Mutating a minibinder against alpha-ribazole phosphatase

The target, alpha-ribazole phosphatase from Calditrichota (possibly one domain of the protein): MTEIYFLRHTTPDIELVYCYGQSDIGLKESFEREARRTRAQLPEDLSPYKVYSSPLQRCYRLAQKLKQPVIRDDRLKEIYFGRWEMLRWEEIENDPLYKEWRADFAHIPAPQGESFRDMADRMEAFYKDLLAGEEEKFIVVSHGGAIRALLARLIEMPLKNMFQLNIDFGGVTLIEAGASNVKIKFLNR

The starting binder, 63 residues long: SDDYSEEEIKEAERLVKEYFKENPEEGELQPILIGINKKFKGFSEKELKLLRKVAIKEFQKRQ

Here is the predicted structure of the unmutated complex.
Amino acid sequence: MTEIYFLRHTTPDIELVYCYGQSDIGLKESFEREARRTRAQLPEDLSPYKVYSSPLQRCYRLAQKLKQPVIRDDRLKEIYFGRWEMLRWEEIENDPLYKEWRADFAHIPAPQGESFRDMADRMEAFYKDLLAGEEEKFIVVSHGGAIRALLARLIEMPLKNMFQLNIDFGGVTLIEAGASNVKIKFLNR
Amino acid sequence: SDDYSEEEIKEAERLVKEYFKENPEEGELQPILIGINKKFKGFSEKELKLLRKVAIKEFQKRQ
Repeated sequence: MTEIYFLRHTTPDIELVYCYGQSDIGLKESFEREARRTRAQLPEDLSPYKVYSSPLQRCYRLAQKLKQPVIRDDRLKEIYFGRWEMLRWEEIENDPLYKEWRADFAHIPAPQGESFRDMADRMEAFYKDLLAGEEEKFIVVSHGGAIRALLARLIEMPLKNMFQLNIDFGGVTLIEAGASNVKIKFLNR
Repeated sequence: SDDYSEEEIKEAERLVKEYFKENPEEGELQPILIGINKKFKGFSEKELKLLRKVAIKEFQKRQ
């Protein structure tokens, strides 16, 4: 049985009315407090765990506080919003492409960006590689969209419904994966 | 075409505040906007646009 802790990065240092996707945003001053709360949801001894992280600083900095070495993997990045990156959502609302995207965000990419299906595919490829190896204990630091998309795939939830999974900044999710099954042991602690 | 009456604005504000009461733990705008579009799916595009604008303002106030 493979054990995977998924950690969402702590609160980013940006007004949350911005679309930030893969933009490399820093962390708020509360980072140390948030990191301690996140750490409290993990096993006392992390020595048996292999740690992977999105290369974006908001994930990587959290991962570095847990254990070295941290293996960075580009597949763990948040969705890429293309031309919408660093715009306010109010500005995006006025883009004529937004209406089309809103109708099927799971399969229609943001302009010059990714769809949520594209992100789910790369997250699932990462997951498959973890299961193919010999290690059985992992901590994976990633983003709210990326974690939701993977979980939706693992439990056969339609991607259009992925935001029904509540995952807070600093939230911890634990799954156990076998050859033919997966269990979410807990979500968003 | 984007002119809204005072009554329309007040109703949108009421509906958005109710949405936030039902979804108190959502800390990101994108899930909120998606949820607004989904919950009020039967509304006209004009009404949905107003709801989303009001939701952005309410979200920003809560930050």

The site on the target combined aromatic side chains, including Trp89, Trp101, Phe105 and Phe163, with basic Arg8, Arg102 and Arg148 and acidic Glu90 and Glu93. Its Leu16 and Val17 offered a nonpolar stretch of loop. The binder met this surface with its second and third helices and the loop preceding helix 2.

Every structure and binding effect described here was predicted by computation, not measured. Each candidate was made from, and compared with, the best design so far, called the template.

1. The first candidate was Glu26Ser/Leu29Arg/Arg52Glu. Binder Glu26 had grazed target Arg148 and Asn166, while Leu29 had rested on target Val17 and Trp89. Binder Arg52 had formed a salt bridge with target Glu93, close to the like-charged Arg102. Predicted binding was far weaker, and the starting design remained the template. No reliable pose emerged. Placing a charge on the nonpolar Val17 and Trp89 was a plausible cause, though the mutations were not separated.

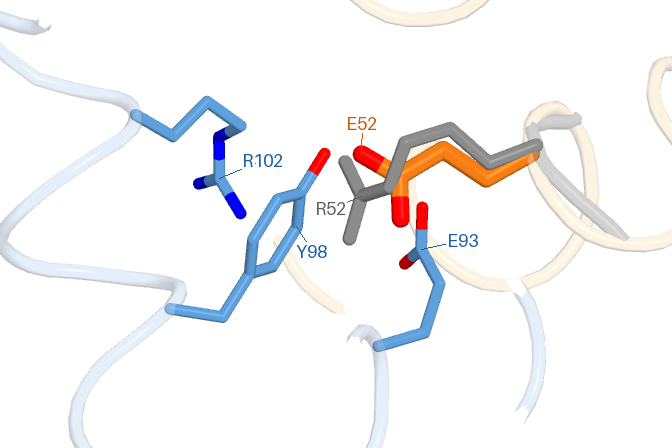
Arg52Glu, overlaid on the template's pose near target Glu93, Tyr98 and Arg102, with the old side chain gray, the new one orange and target residues blue. Dashes in these pictures mark polar contacts in a single prediction; some don't hold up in repeat predictions, and the text doesn't count them.

2. Glu28Asp shortened a binder loop residue that had made a salt bridge with target Arg8. The result was a predicted gain, and this candidate became the template. Asp28 bridged both Arg8 and Arg148 of the target. Aspartate carries the same charge on a shorter, less flexible side chain, which probably held the carboxylate where both arginines could reach it.

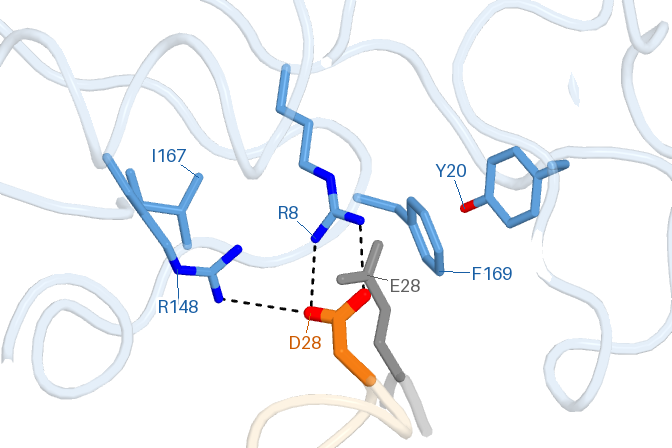
Glu28Asp with target Arg8, Tyr20, Arg148, Ile167 and Phe169.

3. Glu26Asp/Pro31Asn/Glu45Arg came next. Binder Glu26 had lightly touched target Arg148 and Asn166, and Pro31 had lain against target Phe163. Binder Glu45 had contacted target Lys99 and paired with Arg102. The candidate ranked far worse and was discarded. It could not be placed on the target with confidence. An arginine facing basic residues and a polar amide facing an aromatic ring were both possible liabilities.

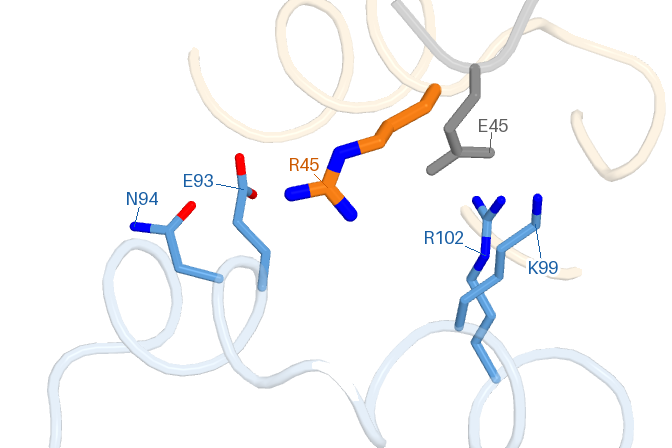
Glu45Arg with target Glu93, Asn94, Lys99 and Arg102.

4. Pro31Val altered only the binder residue lying against target Phe163. Predicted binding was essentially unchanged, so the template stood. Valine kept the contact with Phe163, and binder Phe59 picked up one with target Val17. Either compact, nonpolar side chain apparently served at position 31.

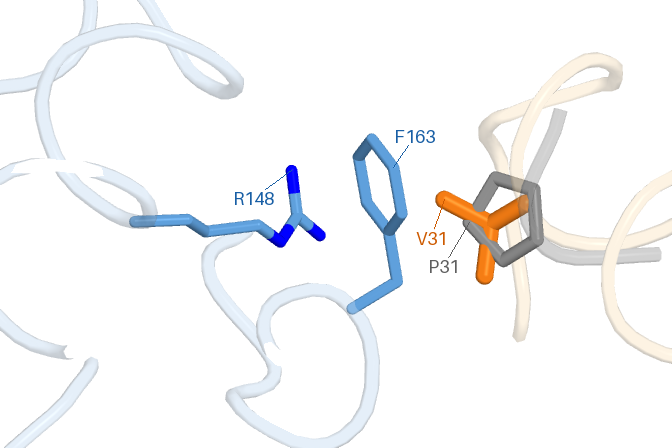
Pro31Val with target Arg148 and Phe163.

5. Ile34Lys replaced a helix 2 residue that had packed against target Phe105 and Phe163. This mutation was expected to hurt binding badly and was not kept. The complex had no dependable pose. Lysine's charged tip is costly to remove from water, and the phenylalanines probably compensated poorly. Because it was the only mutation, the result pointed directly to position 34.

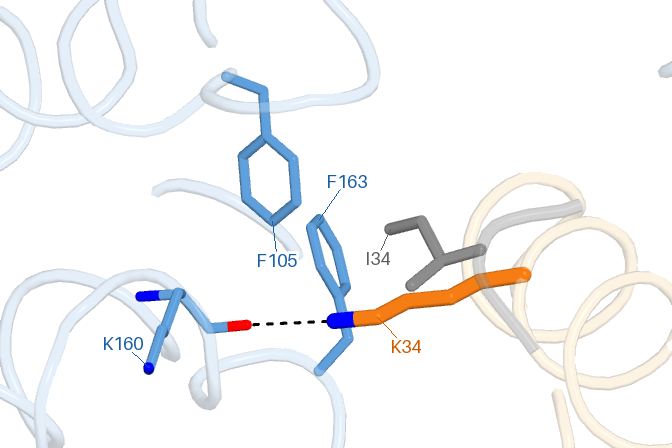
Ile34Lys with target Phe105, Lys160 and Phe163.

6. In Asp28Asn/Ile34Val, the binder residues replaced were the aspartate bridging target Arg8 and Arg148 and the isoleucine on target Phe105 and Phe163. A large predicted loss followed, leaving the template in place. Again the pose was uncertain. Both mutations looked conservative, but asparagine lacks the charge needed for a salt bridge, and valine is a carbon short of isoleucine. Either difference could have mattered.

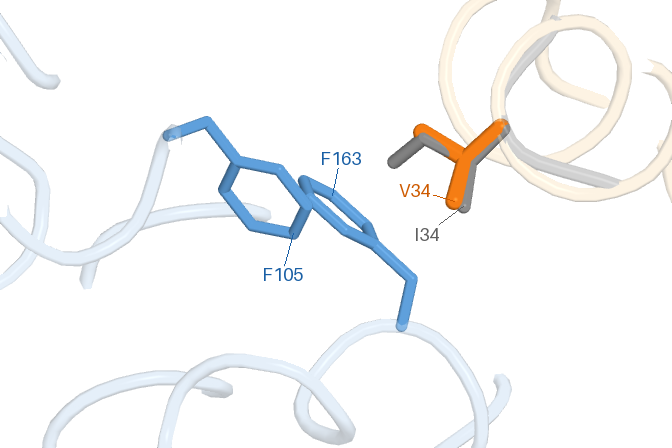
Ile34Val, overlaid on the template's pose near target Phe105 and Phe163.

7. Gln30Pro/Asn37Tyr changed helix 2 in two places. Binder Gln30 had contacted target Trp89, Trp101 and Phe163, and Asn37 had lain against target Arg102. The candidate ranked better, and both mutations entered the template. Pro30 retained only the Trp89 contact, while Tyr37 covered target Arg102 and Ala103. Proline fits well in a helix's first turn and may have stiffened it, and an aromatic ring can pack favorably against arginine. Their individual contributions were unknown.

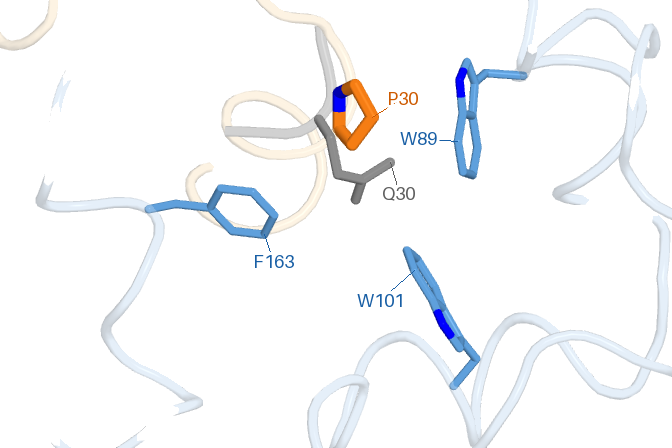
Gln30Pro with target Trp89, Trp101 and Phe163.

8. Lys49Arg exchanged a basic residue in helix 3 that had only brushed target Glu93 and Asn94. It made no appreciable difference to predicted binding and was not adopted. Arg49 found no lasting contact with the target, suggesting that this position lay at the margin of the interface.

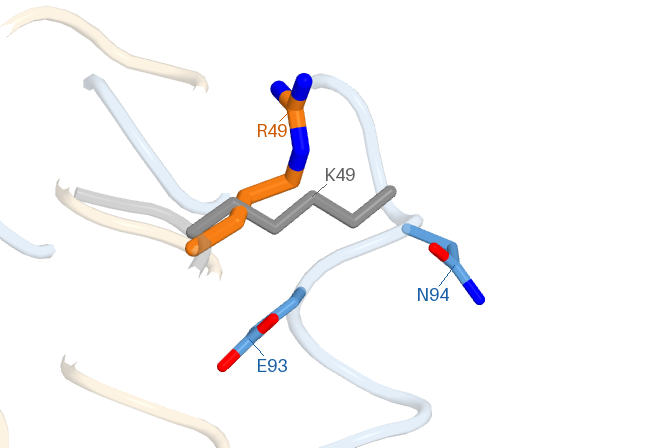
Lys49Arg with target Glu93 and Asn94.

9. The next candidate was Glu25Lys/Pro30Leu/Leu48Asp. Binder Pro30 had sat on target Trp89, while Glu25 had skimmed target Asn166 and Asp168, and Leu48 had just reached target Arg102. Predicted binding was much weaker, and the template was retained. Lys25 remained peripheral, and Leu30 touched target Trp89, Trp101 and Phe163. Asp48 formed a salt bridge with target Arg102, but binder Glu45 lost its own. The new acid may merely have displaced the old one, and losing proline may have loosened the helix, although the contacts did not explain so large a loss.

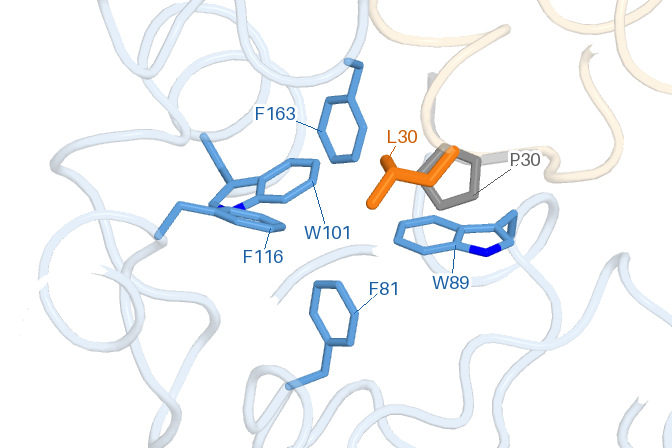
Pro30Leu with target Phe81, Trp89, Trp101, Phe116 and Phe163.

10. Leu33Trp/Glu45Lys replaced the binder leucine packed against target Trp89 and the glutamate beside target Lys99 and Arg102. The pair was expected to hurt severely and was dropped. No convincing pose was obtained. Tryptophan may have been too bulky, while lysine, like the earlier arginine at position 45, would have turned an attraction to Arg102 into a repulsion.

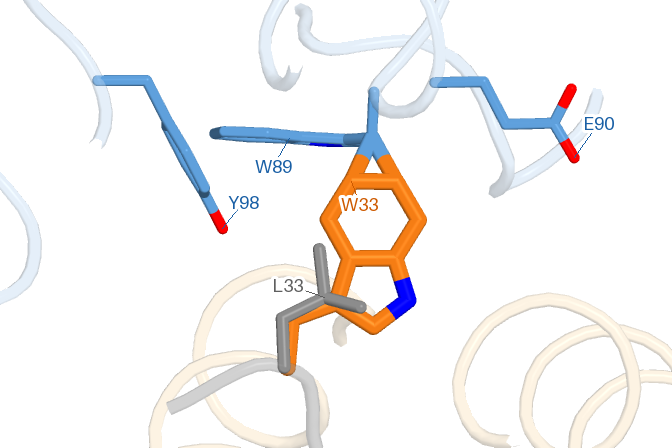
Leu33Trp with target Trp89, Glu90 and Tyr98.

11. Glu25Asp/Glu26Asp/Leu48Arg followed. In the template, binder Glu26 had by now formed a salt bridge with target Arg148. Binder Glu25 had only slight contact with target Asn166 and Asp168, as had Leu48 with target Arg102. This candidate ranked far worse and was set aside. Asp25 gained a backbone hydrogen bond with target Asn166, but Asp26 no longer bridged to Arg148. Arg48 brought positive charge near Arg102, and binder Arg52 lost contact with target Tyr98. The broken bridge and added repulsion were the likeliest costs.

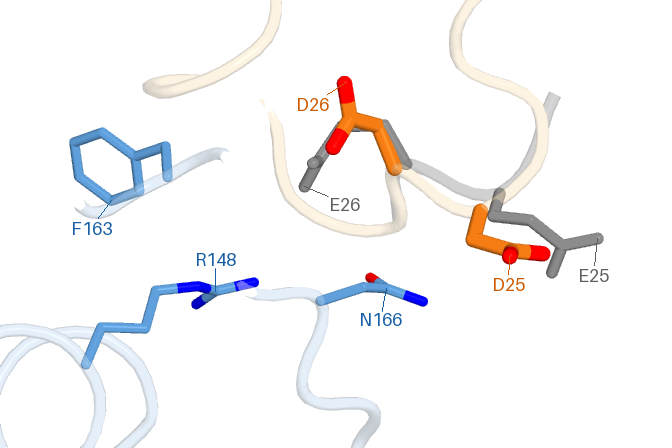
Glu26Asp and Glu25Asp with target Arg148, Phe163 and Asn166.

12. Lys49Thr/Gln60Trp changed helix 3, where Lys49 had grazed target Glu93 and Asn94 and Gln60 had rested on target Val17. The predicted loss was large, so neither mutation was kept. The binder had no well-defined position on the target. Tryptophan may have crowded the Val17 loop, or threonine, a poor helix former, may have unsettled helix 3.

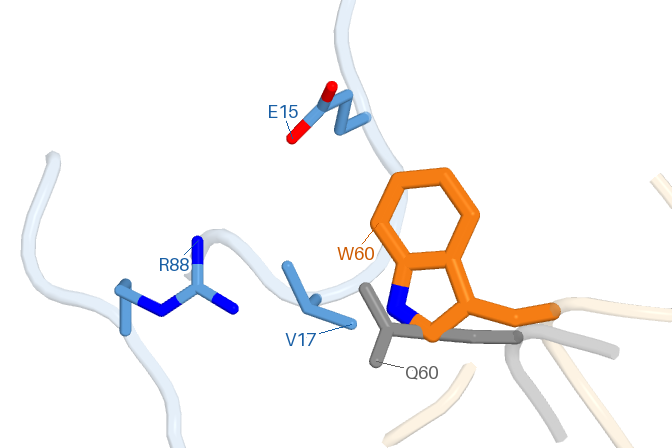
Gln60Trp with target Glu15, Val17 and Arg88.

13. In Glu25Asp/Pro31Val/Arg52Asp, the original Glu25 had lightly touched target Asn166 and Asp168, and Pro31 had packed against target Phe163. Binder Arg52 had contacted target Tyr98 and bridged to Glu93, with Arg102 nearby. Predicted binding was stronger, and all three mutations passed into the template. Asp25 only brushed target Asp168, and Val31 stayed on Phe163. Asp52 lay against the like-charged Glu93, so the new contacts offered no obvious explanation. Relief of repulsion from Arg102 may have outweighed the lost salt bridge, but Arg52Asp was not tested alone.

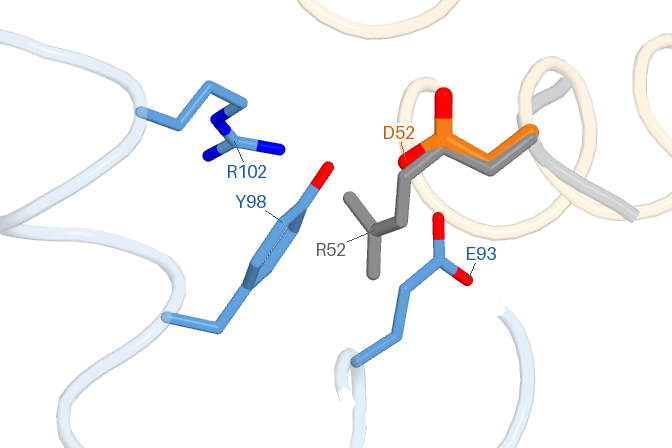
Arg52Asp with target Glu93, Tyr98 and Arg102.

14. Tyr37Asp/Leu48Gln/Ile56Met was then examined. Binder Tyr37 had covered target Arg102 and Ala103, Leu48 had grazed Arg102, and Ile56 had met target Glu90. The candidate ranked worse, and the template stayed. Asp37 bridged to Arg102, Gln48 made no stable contact, and Met56 spread over target Trp89, Glu90 and Glu93. Hydrogen bonds appeared from binder Leu33's backbone to target Arg102 and from binder Lys38 to target Asn161. However, binder Leu33 left Trp89, Ile34 left target Trp101, and Glu45 lost its bridge to Arg102. The new contacts apparently did not repay the lost packing.

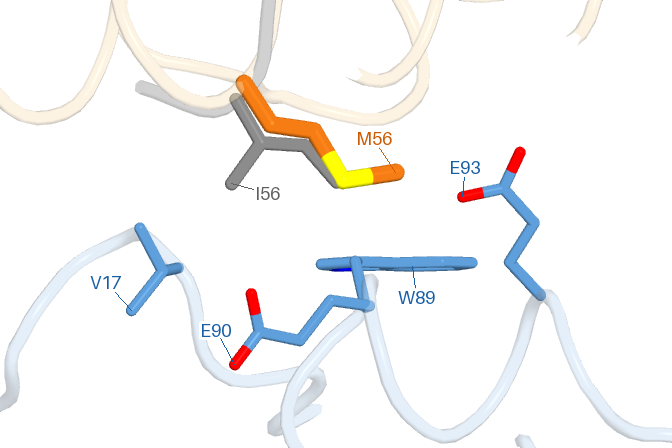
Ile56Met with target Val17, Trp89, Glu90 and Glu93.

15. Leu29Ile/Leu33Met/Asp52Glu preserved the chemical class of each residue. Binder Leu29 had contacted target Val17 and Trp89, Leu33 had contacted Trp89, and Asp52 had lain beside target Glu93. Predicted binding held about level, and the template was unchanged. Ile29 kept the same partners, while Met33 shifted to Glu93. Glu52, still near Glu93, formed a hydrogen bond with target Tyr98 and a salt bridge with Arg102. Binder Ile34 also reached Arg102, and Lys38 bonded to target Asn161. These additions may have offset the lost Trp89 contact.

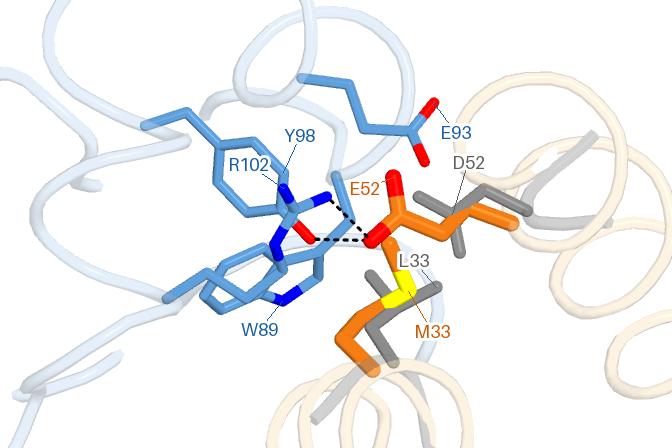
Asp52Glu and Leu33Met with target Trp89, Glu93, Tyr98 and Arg102.

16. Asp28Trp/Pro30Leu/Lys38Glu replaced the binder aspartate paired with target Arg8 and Arg148, the proline on target Trp89, and a lysine hydrogen-bonded to the backbone of target Lys160. It produced a large predicted loss and was rejected. Trp28 contacted target Glu78, Gly145 and Phe163, and Leu30 reached target Trp89, Trp101, Phe116 and Phe163. Glu38 had no steady partner, and binder Ile34 lost target Trp101. Extra bulk probably could not substitute for the salt bridges and hydrogen bond.

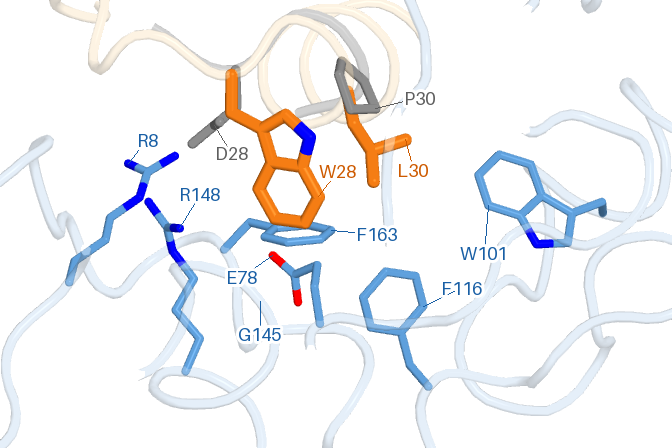
Asp28Trp and Pro30Leu with target Arg8, Glu78, Trp101, Phe116, Gly145, Arg148 and Phe163.

The best design overall was candidate 13, carrying Glu25Asp/Glu28Asp/Gln30Pro/Pro31Val/Asn37Tyr/Arg52Asp. It ranked far better than the starting binder, and its interface was predicted with confidence.

Its sequence: SDDYSEEEIKEAERLVKEYFKENPDEGDLPVILIGIYKKFKGFSEKELKLLDKVAIKEFQKRQ

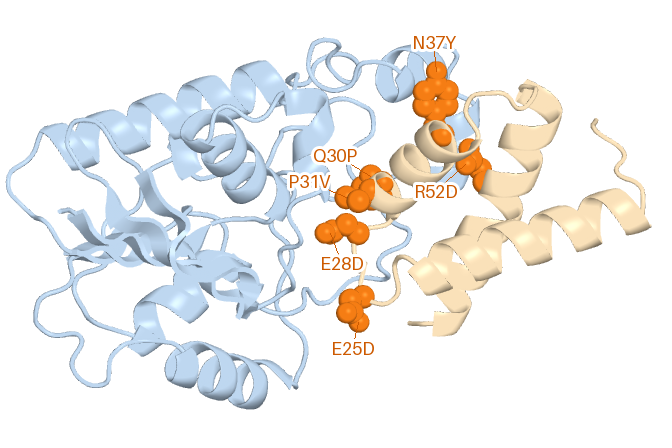
The final complex, with the target pale blue, the binder pale orange and side chains that differ from the start shown as orange spheres.

The predictions favored a nonpolar helix 2 face flanked by well-placed acids. Binder Ile34 lay against target Trp101, Phe105 and Phe163, and a lysine there was enough to cause a large predicted loss. Binder Leu29, Pro30 and Leu33 covered target Trp89, while either proline or valine at position 31 suited target Phe163. In helix 3, Ile56 met target Glu90, and Phe59 and Gln60 covered the target's Val17 loop.

Among the polar contacts, the clearest preference was for aspartate at binder position 28, between target Arg8 and Arg148, with binder Glu26 also reaching Arg148. Around target Arg102, the favored arrangement was binder Tyr37, Glu45 and an acid at position 52. Binder Lys38 added a hydrogen bond to the backbone of target Lys160.

The predictions argued against charges on the nonpolar face, removal of the acid at position 28, and basic residues at binder positions 45 and 48. They also cautioned against leucine at 30 and tryptophan at 33 or 60. Apart from Ile34Lys, these warnings rested on combined mutations and were therefore less certain. Additional contacts repeatedly failed to improve predicted binding when they came at the expense of existing ones.